Designing a minibinder against a Chitinophaga phosphopantetheine attachment site

A protein surface that mixes leucines and aromatic rings with amides and acids poses a double problem: a binder must bury the hydrophobic groups while leaving the polar ones with partners or access to water. The target here, a phosphopantetheine attachment site from Chitinophaga (possibly one domain of a larger protein), presented such a surface.

Target sequence: MVIPETLESYLLSELRARLPVPQLFTDELIRLNLLYLFSQDDSASLQWVAFIESRFEISIPDHEVDYFFFSSLEHMAAVIIRHSPAVL

The starting design was a two-helix minibinder of 92 residues: MSEEEELEEEIEELAEELLEALKGQRDWRREQLKAIREAAEEAKDEEGKRELRELVRNYWEMMKEFNDEIVEMMRELEEKGEELERVVERGR

Computed backbone of the complex, before any changes:
């Protein structure tokens, strides 16, 4: 069975489409910590979470949308998976 | 060395430092979460549960310190990239 593109790769593609990502920020840097990208516009994090909840048809508890949710793509993906059995 | 070349070297050095800091944060996080999971499996009495709460609290405090440093380094990298763009636009 061919495994589709990982959730992290999908999220990274959407981040680049939706946020102003500096030219010098490689995919490797972004995967490891997203906080800077979301710090530039106060509304960006709210819009991103709304996109995620709509796209995956989930509701992420407010206490899990925190400083650490945006600290790595790995953690963000793990939160999505925990609340979305259908994504597995 | 030209202004452009000096700035490119500074950017390369900062990007390398940032990547190393990010990899260090990832490795440290993974080690701590493993230790927390093991402690949670062994926490049966109040002393064990107190030790678990201490590990979790220390993890959150240290992750916050890491993240504050990382965000600052990323800000510096973007600022230097913008400076390079201005230097290049001056036609040098």
């Amino acid at each position: 069975m061919v495994i589709p593109e990982t959730l992290e790769s999908y999220l990274l593609s959407e981040l680049r489409a939706r946020l102003p990502v500096p030219q010098l920020f490689t995919d490797e840097l972004i995967r490891l910590n997203l906080l800077y990208l979301f710090s530039q516009d106060d509304s960006a994090s709210l819009q991103w979470v709304a996109f995620i909840e709509s796209r995956f048809e989930i509701s992420i508890p407010d206490h899990e949308v925190d400083y650490f949710f945006f600290s790595s793509l790995e953690h963000m993906a793990a939160v999505i998976i925990r609340h979305s059995p259908a994504v597995l | 060395m030209s202004e452009e070349e000096e700035l490119e070297e500074e950017i390369e050095e900062l990007a390398e430092e940032l990547l190393e800091a990010l990899k260090g944060q990832r490795d440290w996080r993974r080690e701590q979460l493993k230790a927390i999971r093991e402690a949670a499996e062994e926490a049966k009495d109040e002393e064990g549960k107190r030790e678990l709460r201490e590990l979790v609290r220390n993890y959150w405090e240290m992750m916050k310190e890491f993240n504050d440093e990382i965000v600052e380094m990323m800000r510096e990298l973007e600022e230097k990239g913008e400076e390079l763009e201005r230097v290049v636009e001056r036609g040098r």

All structures and effects on binding came from computation, not experiment. Each trial altered the binder and was compared with the running best.

1. L33F and E85N changed Leu33, which had no stable target contact, and Glu85, which grazed target Gln23. Computed binding held level, and the starting design was kept. Phe33 met target Phe68 and Asn85 hydrogen-bonded to target Gln23, so added contacts did not guarantee a gain.

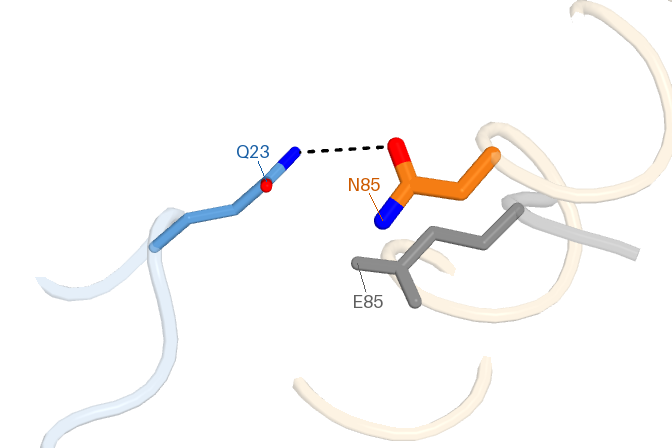
E85N is shown beside target Gln23, with the old side chain gray, the new one orange and the target's residues blue. These views use one predicted model apiece and draw its polar contacts as dashes; some don't hold up in repeat predictions, and the text doesn't count them.

2. L19V and D68N replaced Leu19, which lay against target Glu28 and Leu29, and Asp68, which brushed target Tyr67. The pair was predicted to diminish binding greatly. No reliable complex emerged; perhaps the shorter, beta-branched valine suited both helix and interface poorly.

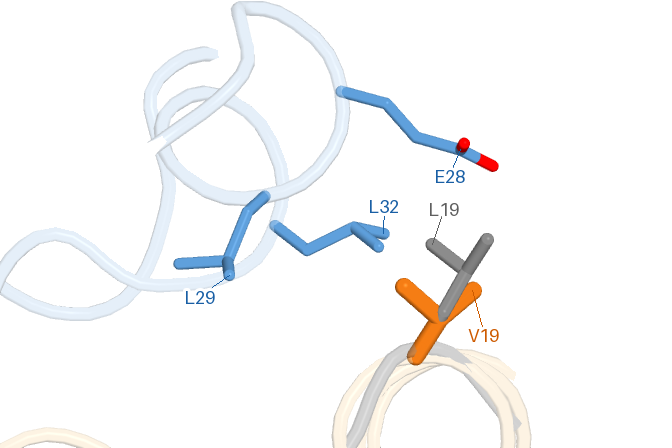
L19V is shown with target Glu28, Leu29 and Leu32.

3. R75I and E78H altered two neighbors of target Tyr36. Arg75 rested on it, while Glu78 touched it and target Pro22 and hydrogen-bonded to target Tyr36 and Gln40. Predicted binding was about the same, and neither change was kept. Ile75 and His78 preserved the tyrosine contacts, and His78 traded target Gln40 for Phe25, possibly an even exchange.

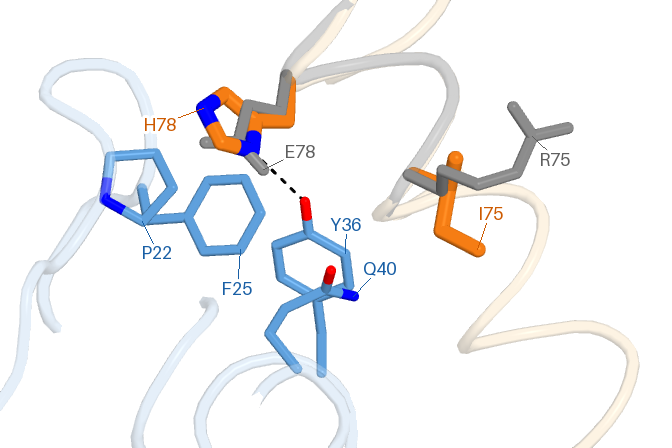
E78H and R75I are shown with target Pro22, Phe25, Tyr36 and Gln40.

4. N67V and I70T changed Asn67, which hydrogen-bonded to target Asn33 and touched target Leu35 and Tyr67, and Ile70, which also met Asn33. Computed binding went down sharply. The binder could not be placed with confidence. Valine's side chain cannot hydrogen-bond and threonine offers less hydrophobic cover, so either could have been responsible.

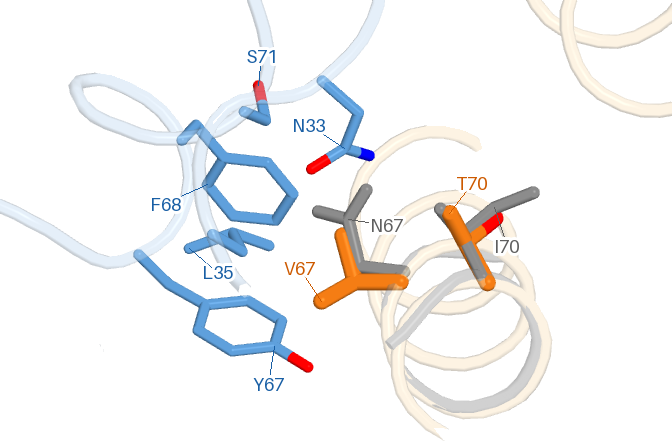
N67V and I70T are laid onto the earlier pose, beside target Asn33, Leu35, Tyr67, Phe68 and Ser71.

5. M63Y and E78D replaced Met63, which skimmed target Ser71, and Glu78, which contacted target Pro22, Tyr36 and Gln40. The pair was predicted to boost binding, and both changes entered the running best. Tyr63 lay against target Tyr67 and Phe68 and hydrogen-bonded to Ser71, while binder Arg29 also reached Phe68. Asp78 kept the bond to target Tyr36, losing Gln40 but gaining Phe25. Tyrosine's ring and hydroxyl plausibly suited an aromatic patch edged by serine, although neither change was tested alone.

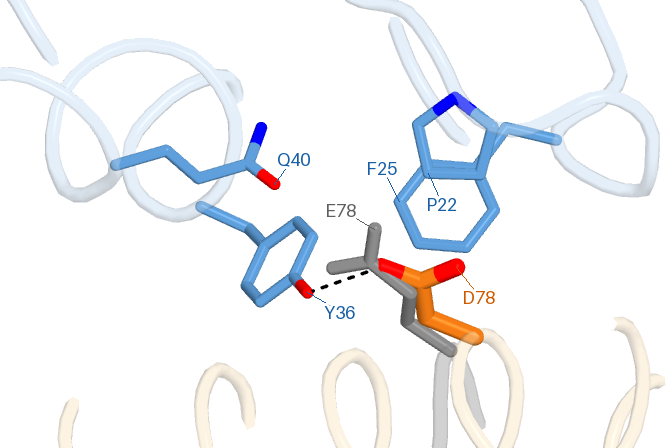
E78D is shown with target Pro22, Phe25, Tyr36 and Gln40.

6. L22R and R30L changed Leu22, nestled among target Leu29, Leu32 and Asn33, and Arg30, then only just touching target Glu74. The variant was far less likely to bind, by the model. Arg22 contacted only target Leu32, hydrogen-bonding to its backbone, and Leu30 had no steady partner. Binder Lys23, Gln25 and Tyr63 lost their links to target Glu28, Asn33 and Tyr67, respectively. A charge among leucines may have unsettled the wider interface.

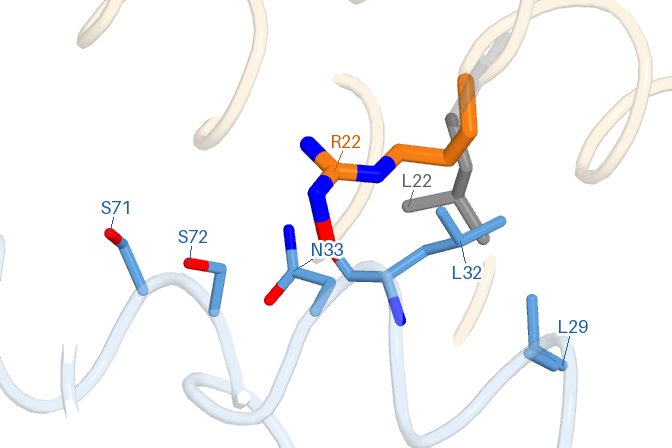
L22R is shown with target Leu29, Leu32, Asn33, Ser71 and Ser72.

7. V71A and E85D shortened Val71, which sat against target Leu35, and Glu85, at the fringe of target Gln23. Computed binding went down. Ala71 only grazed target Tyr36, and Asp85 stayed marginal. Binder Tyr63 lost both aromatic partners, and binder Arg29 shifted from target Phe68 to target His75, suggesting that lost bulk had changed how the helices sat.

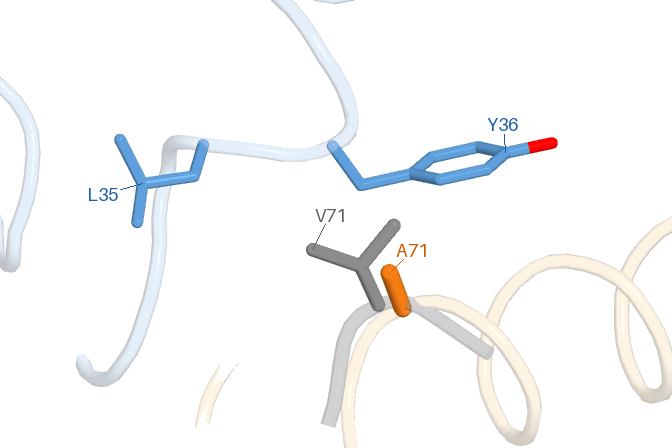
V71A is shown with target Leu35 and Tyr36.

8. L19H and R75W put rings in place of Leu19, against target Glu28 and Leu29, and Arg75, against target Tyr36. Predicted binding fell steeply. Both new residues kept those partners, though binder Tyr63 lost target Tyr67. The contacts explained little, but together with trial 2 the result hinted that position 19 preferred leucine.

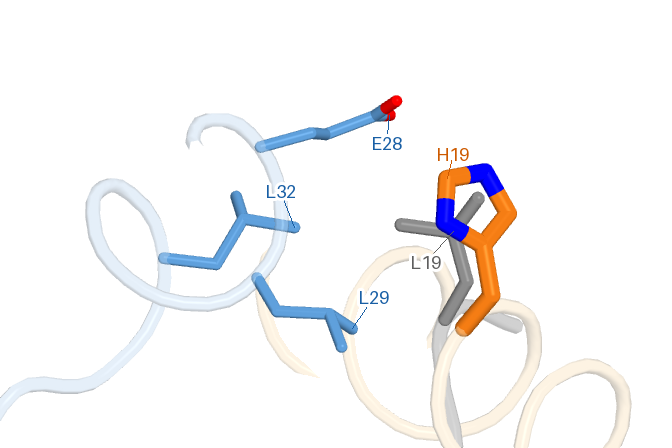
L19H is shown with target Glu28, Leu29 and Leu32.

9. R29Q and G81N changed Arg29, which leaned on target Phe68, and Gly81, which scarcely reached target Leu24. By the model, binding became much less likely. Gln29 hydrogen-bonded to target His75 and Asn81 pressed against Leu24, but binder Tyr63 and Asp78 lost target Phe68 and Phe25, respectively. A side chain at position 81 may have crowded a close approach.

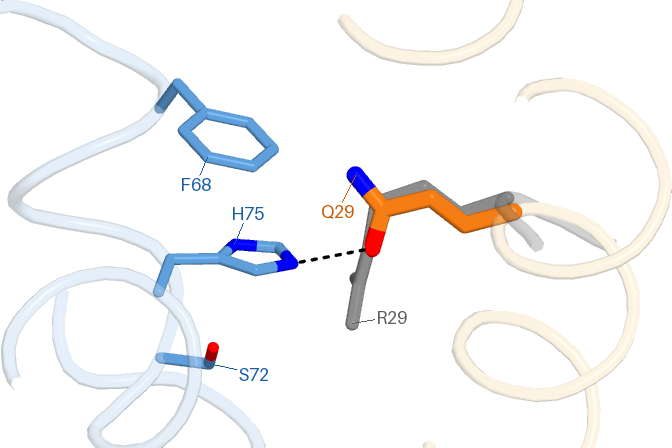
R29Q is shown with target Phe68, Ser72 and His75.

10. R75V and G81I placed beta-branched residues at Arg75, on target Tyr36, and Gly81, near target Leu24. Computed binding dropped a long way. There was no trustworthy structure to inspect, but crowding at position 81 was again a possible cause.

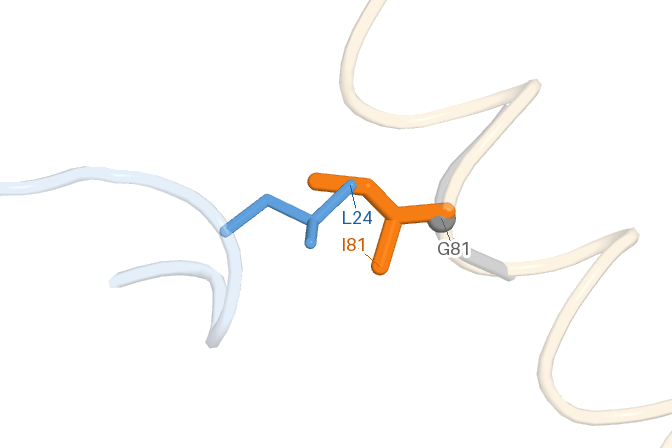
G81I is laid onto the earlier pose, beside target Leu24.

11. D78G and E85Q replaced Asp78, which contacted target Pro22, Phe25 and Tyr36, and Glu85, which brushed target Gln23. The changes were predicted to diminish binding. Gly78 only skimmed Pro22 and Phe25, and Gln85 had no lasting contact. The lost packing and hydrogen bond to Tyr36 probably mattered, as might glycine's low helix propensity.

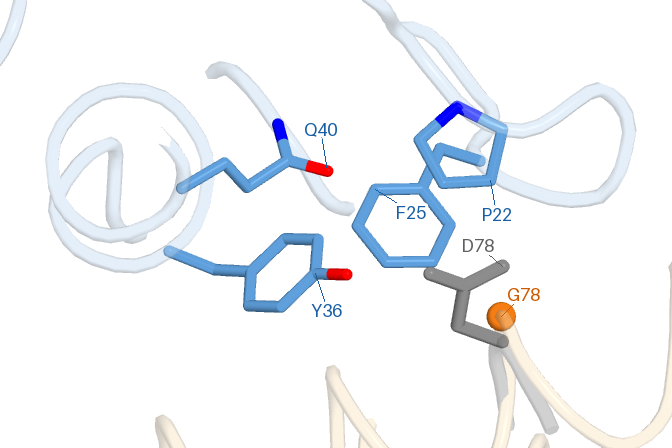
D78G is shown with target Pro22, Phe25, Tyr36 and Gln40.

12. R26M and L33F changed Arg26, which rested on target Leu32, and Leu33, which lacked a steady partner. Computed binding went far down. Met26 still met Leu32 and Phe33 made no stable contact, so the contacts left the loss unexplained.

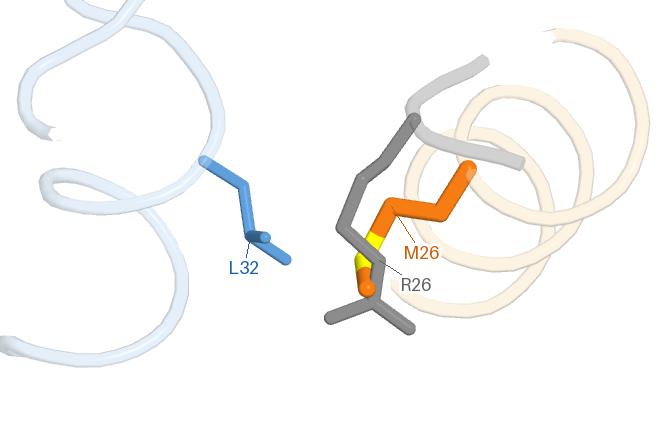
R26M is shown with target Leu32.

13. R30I replaced Arg30, in light contact with target Glu74, while L33F again replaced the unengaged Leu33. This variant was less likely to bind, by the model. Neither new residue held a target contact. Losing a positive charge near Glu74 may have contributed, here and in trial 6.

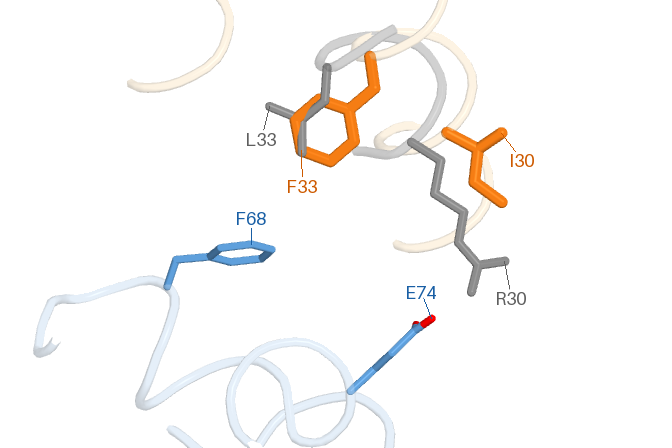
L33F and R30I are shown with target Phe68 and Glu74.

14. W60T and E85N changed Trp60, which lay on target Phe68, and Glu85, which grazed target Gln23. Computed binding went up, and both changes were carried into the running best. Thr60 still touched Phe68, and Asn85 remained peripheral. Binder Tyr63 added packing against target Ser71, while binder Arg29 and Asp78 lost target Phe68 and Phe25, respectively. A smaller residue at position 60 may have let Tyr63 settle, but removing the charge at 85 could also have helped.

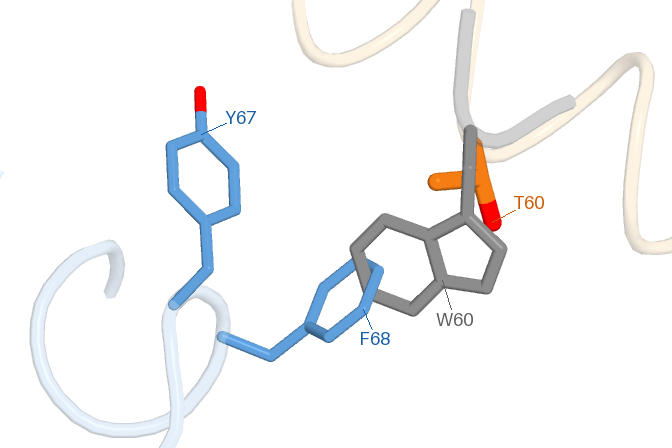
W60T is shown with target Tyr67 and Phe68.

15. M74R and L77D introduced charges at Met74, which touched target Phe25, Asn33 and Tyr36, and Leu77, which covered target Leu24 and Phe25. They were predicted to diminish binding severely. The model found no dependable arrangement, probably because burying charges against this hydrophobic patch was too costly.

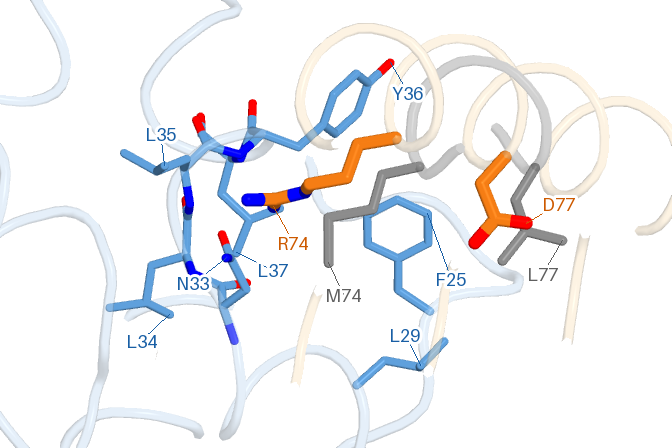
M74R and L77D are laid onto the earlier pose, beside target Phe25, Leu29, Asn33 and Tyr36.

16. E9A and M74F changed Glu9, which had no steady target contact, and Met74, against target Phe25, Asn33 and Tyr36. Predicted binding was essentially unchanged, and the running best stood. Phe74 exchanged target Asn33 for Leu29, and binder Asp78 regained Phe25. These gains may have been offset as binder Lys23 lost its salt bridge to target Glu28 and binder Arg26 left target Leu32.

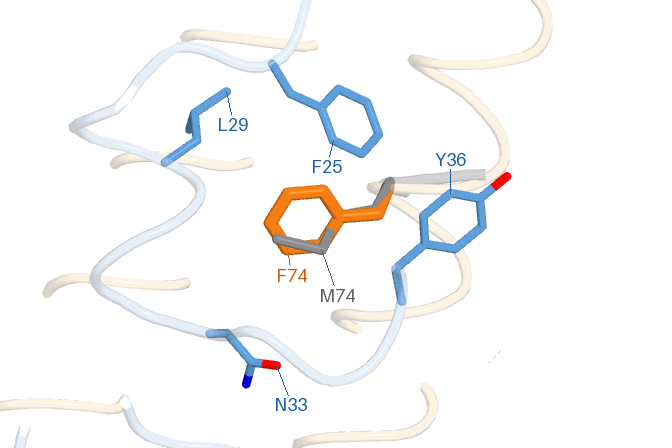
M74F is shown with target Phe25, Leu29, Asn33 and Tyr36.

17. S2T changed Ser2, a loop residue without a stable target contact, and M74F replaced the same interface methionine. Computed binding again held about level, and neither change was adopted. Thr2 stayed unengaged, while Phe74 made the same contacts as before and the salt bridge again vanished. Phenylalanine thus appeared tolerated, without net benefit.

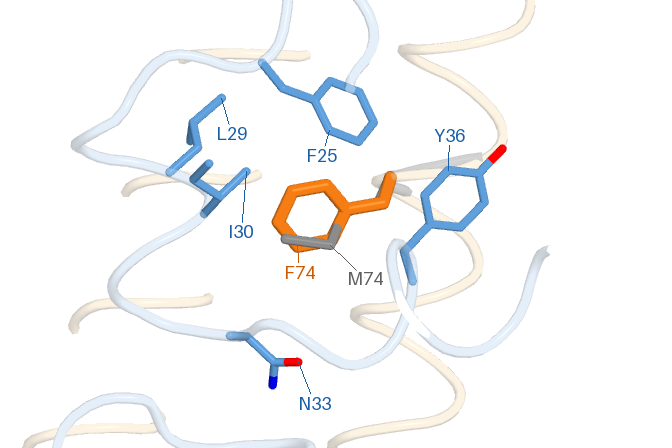
M74F is shown with target Phe25, Leu29, Ile30, Asn33 and Tyr36.

The overall best design came from trial 14 and carried W60T, M63Y, E78D and E85N. Its interface was confidently modelled, and it was predicted to be far more likely to bind than the starting design.

Final sequence: MSEEEELEEEIEELAEELLEALKGQRDWRREQLKAIREAAEEAKDEEGKRELRELVRNYTEMYKEFNDEIVEMMRELDEKGEELNRVVERGR

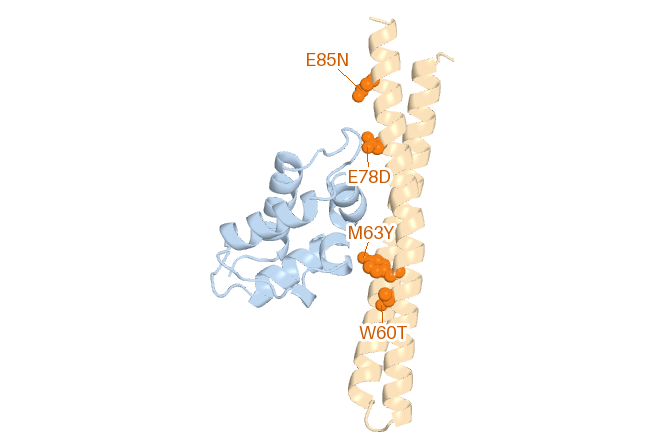
The final complex is shown with the target pale blue, the binder pale orange and the side chains that differ from the start as orange spheres.

Because changes came in pairs, preferences at single positions remained inferences. The predictions favored hydrophobic cover for target Leu24, Phe25, Leu29 and Leu32, supplied by binder leucines at 19, 22 and 77 and methionine or phenylalanine at 74. They favored tyrosine at binder position 63 against target Tyr67, Phe68 and Ser71, with threonine sufficing at 60. Among polar groups, they favored binder Gln25 and Asn67 as partners for target Asn33, a hydrogen-bonding side chain at 78 for target Tyr36, and retention of the binder's arginines at 26, 29 and 30. They disfavored designs that put charges at 22, 74 and 77, trimmed 70 or 71, reduced 78 to glycine, or added bulk at Gly81.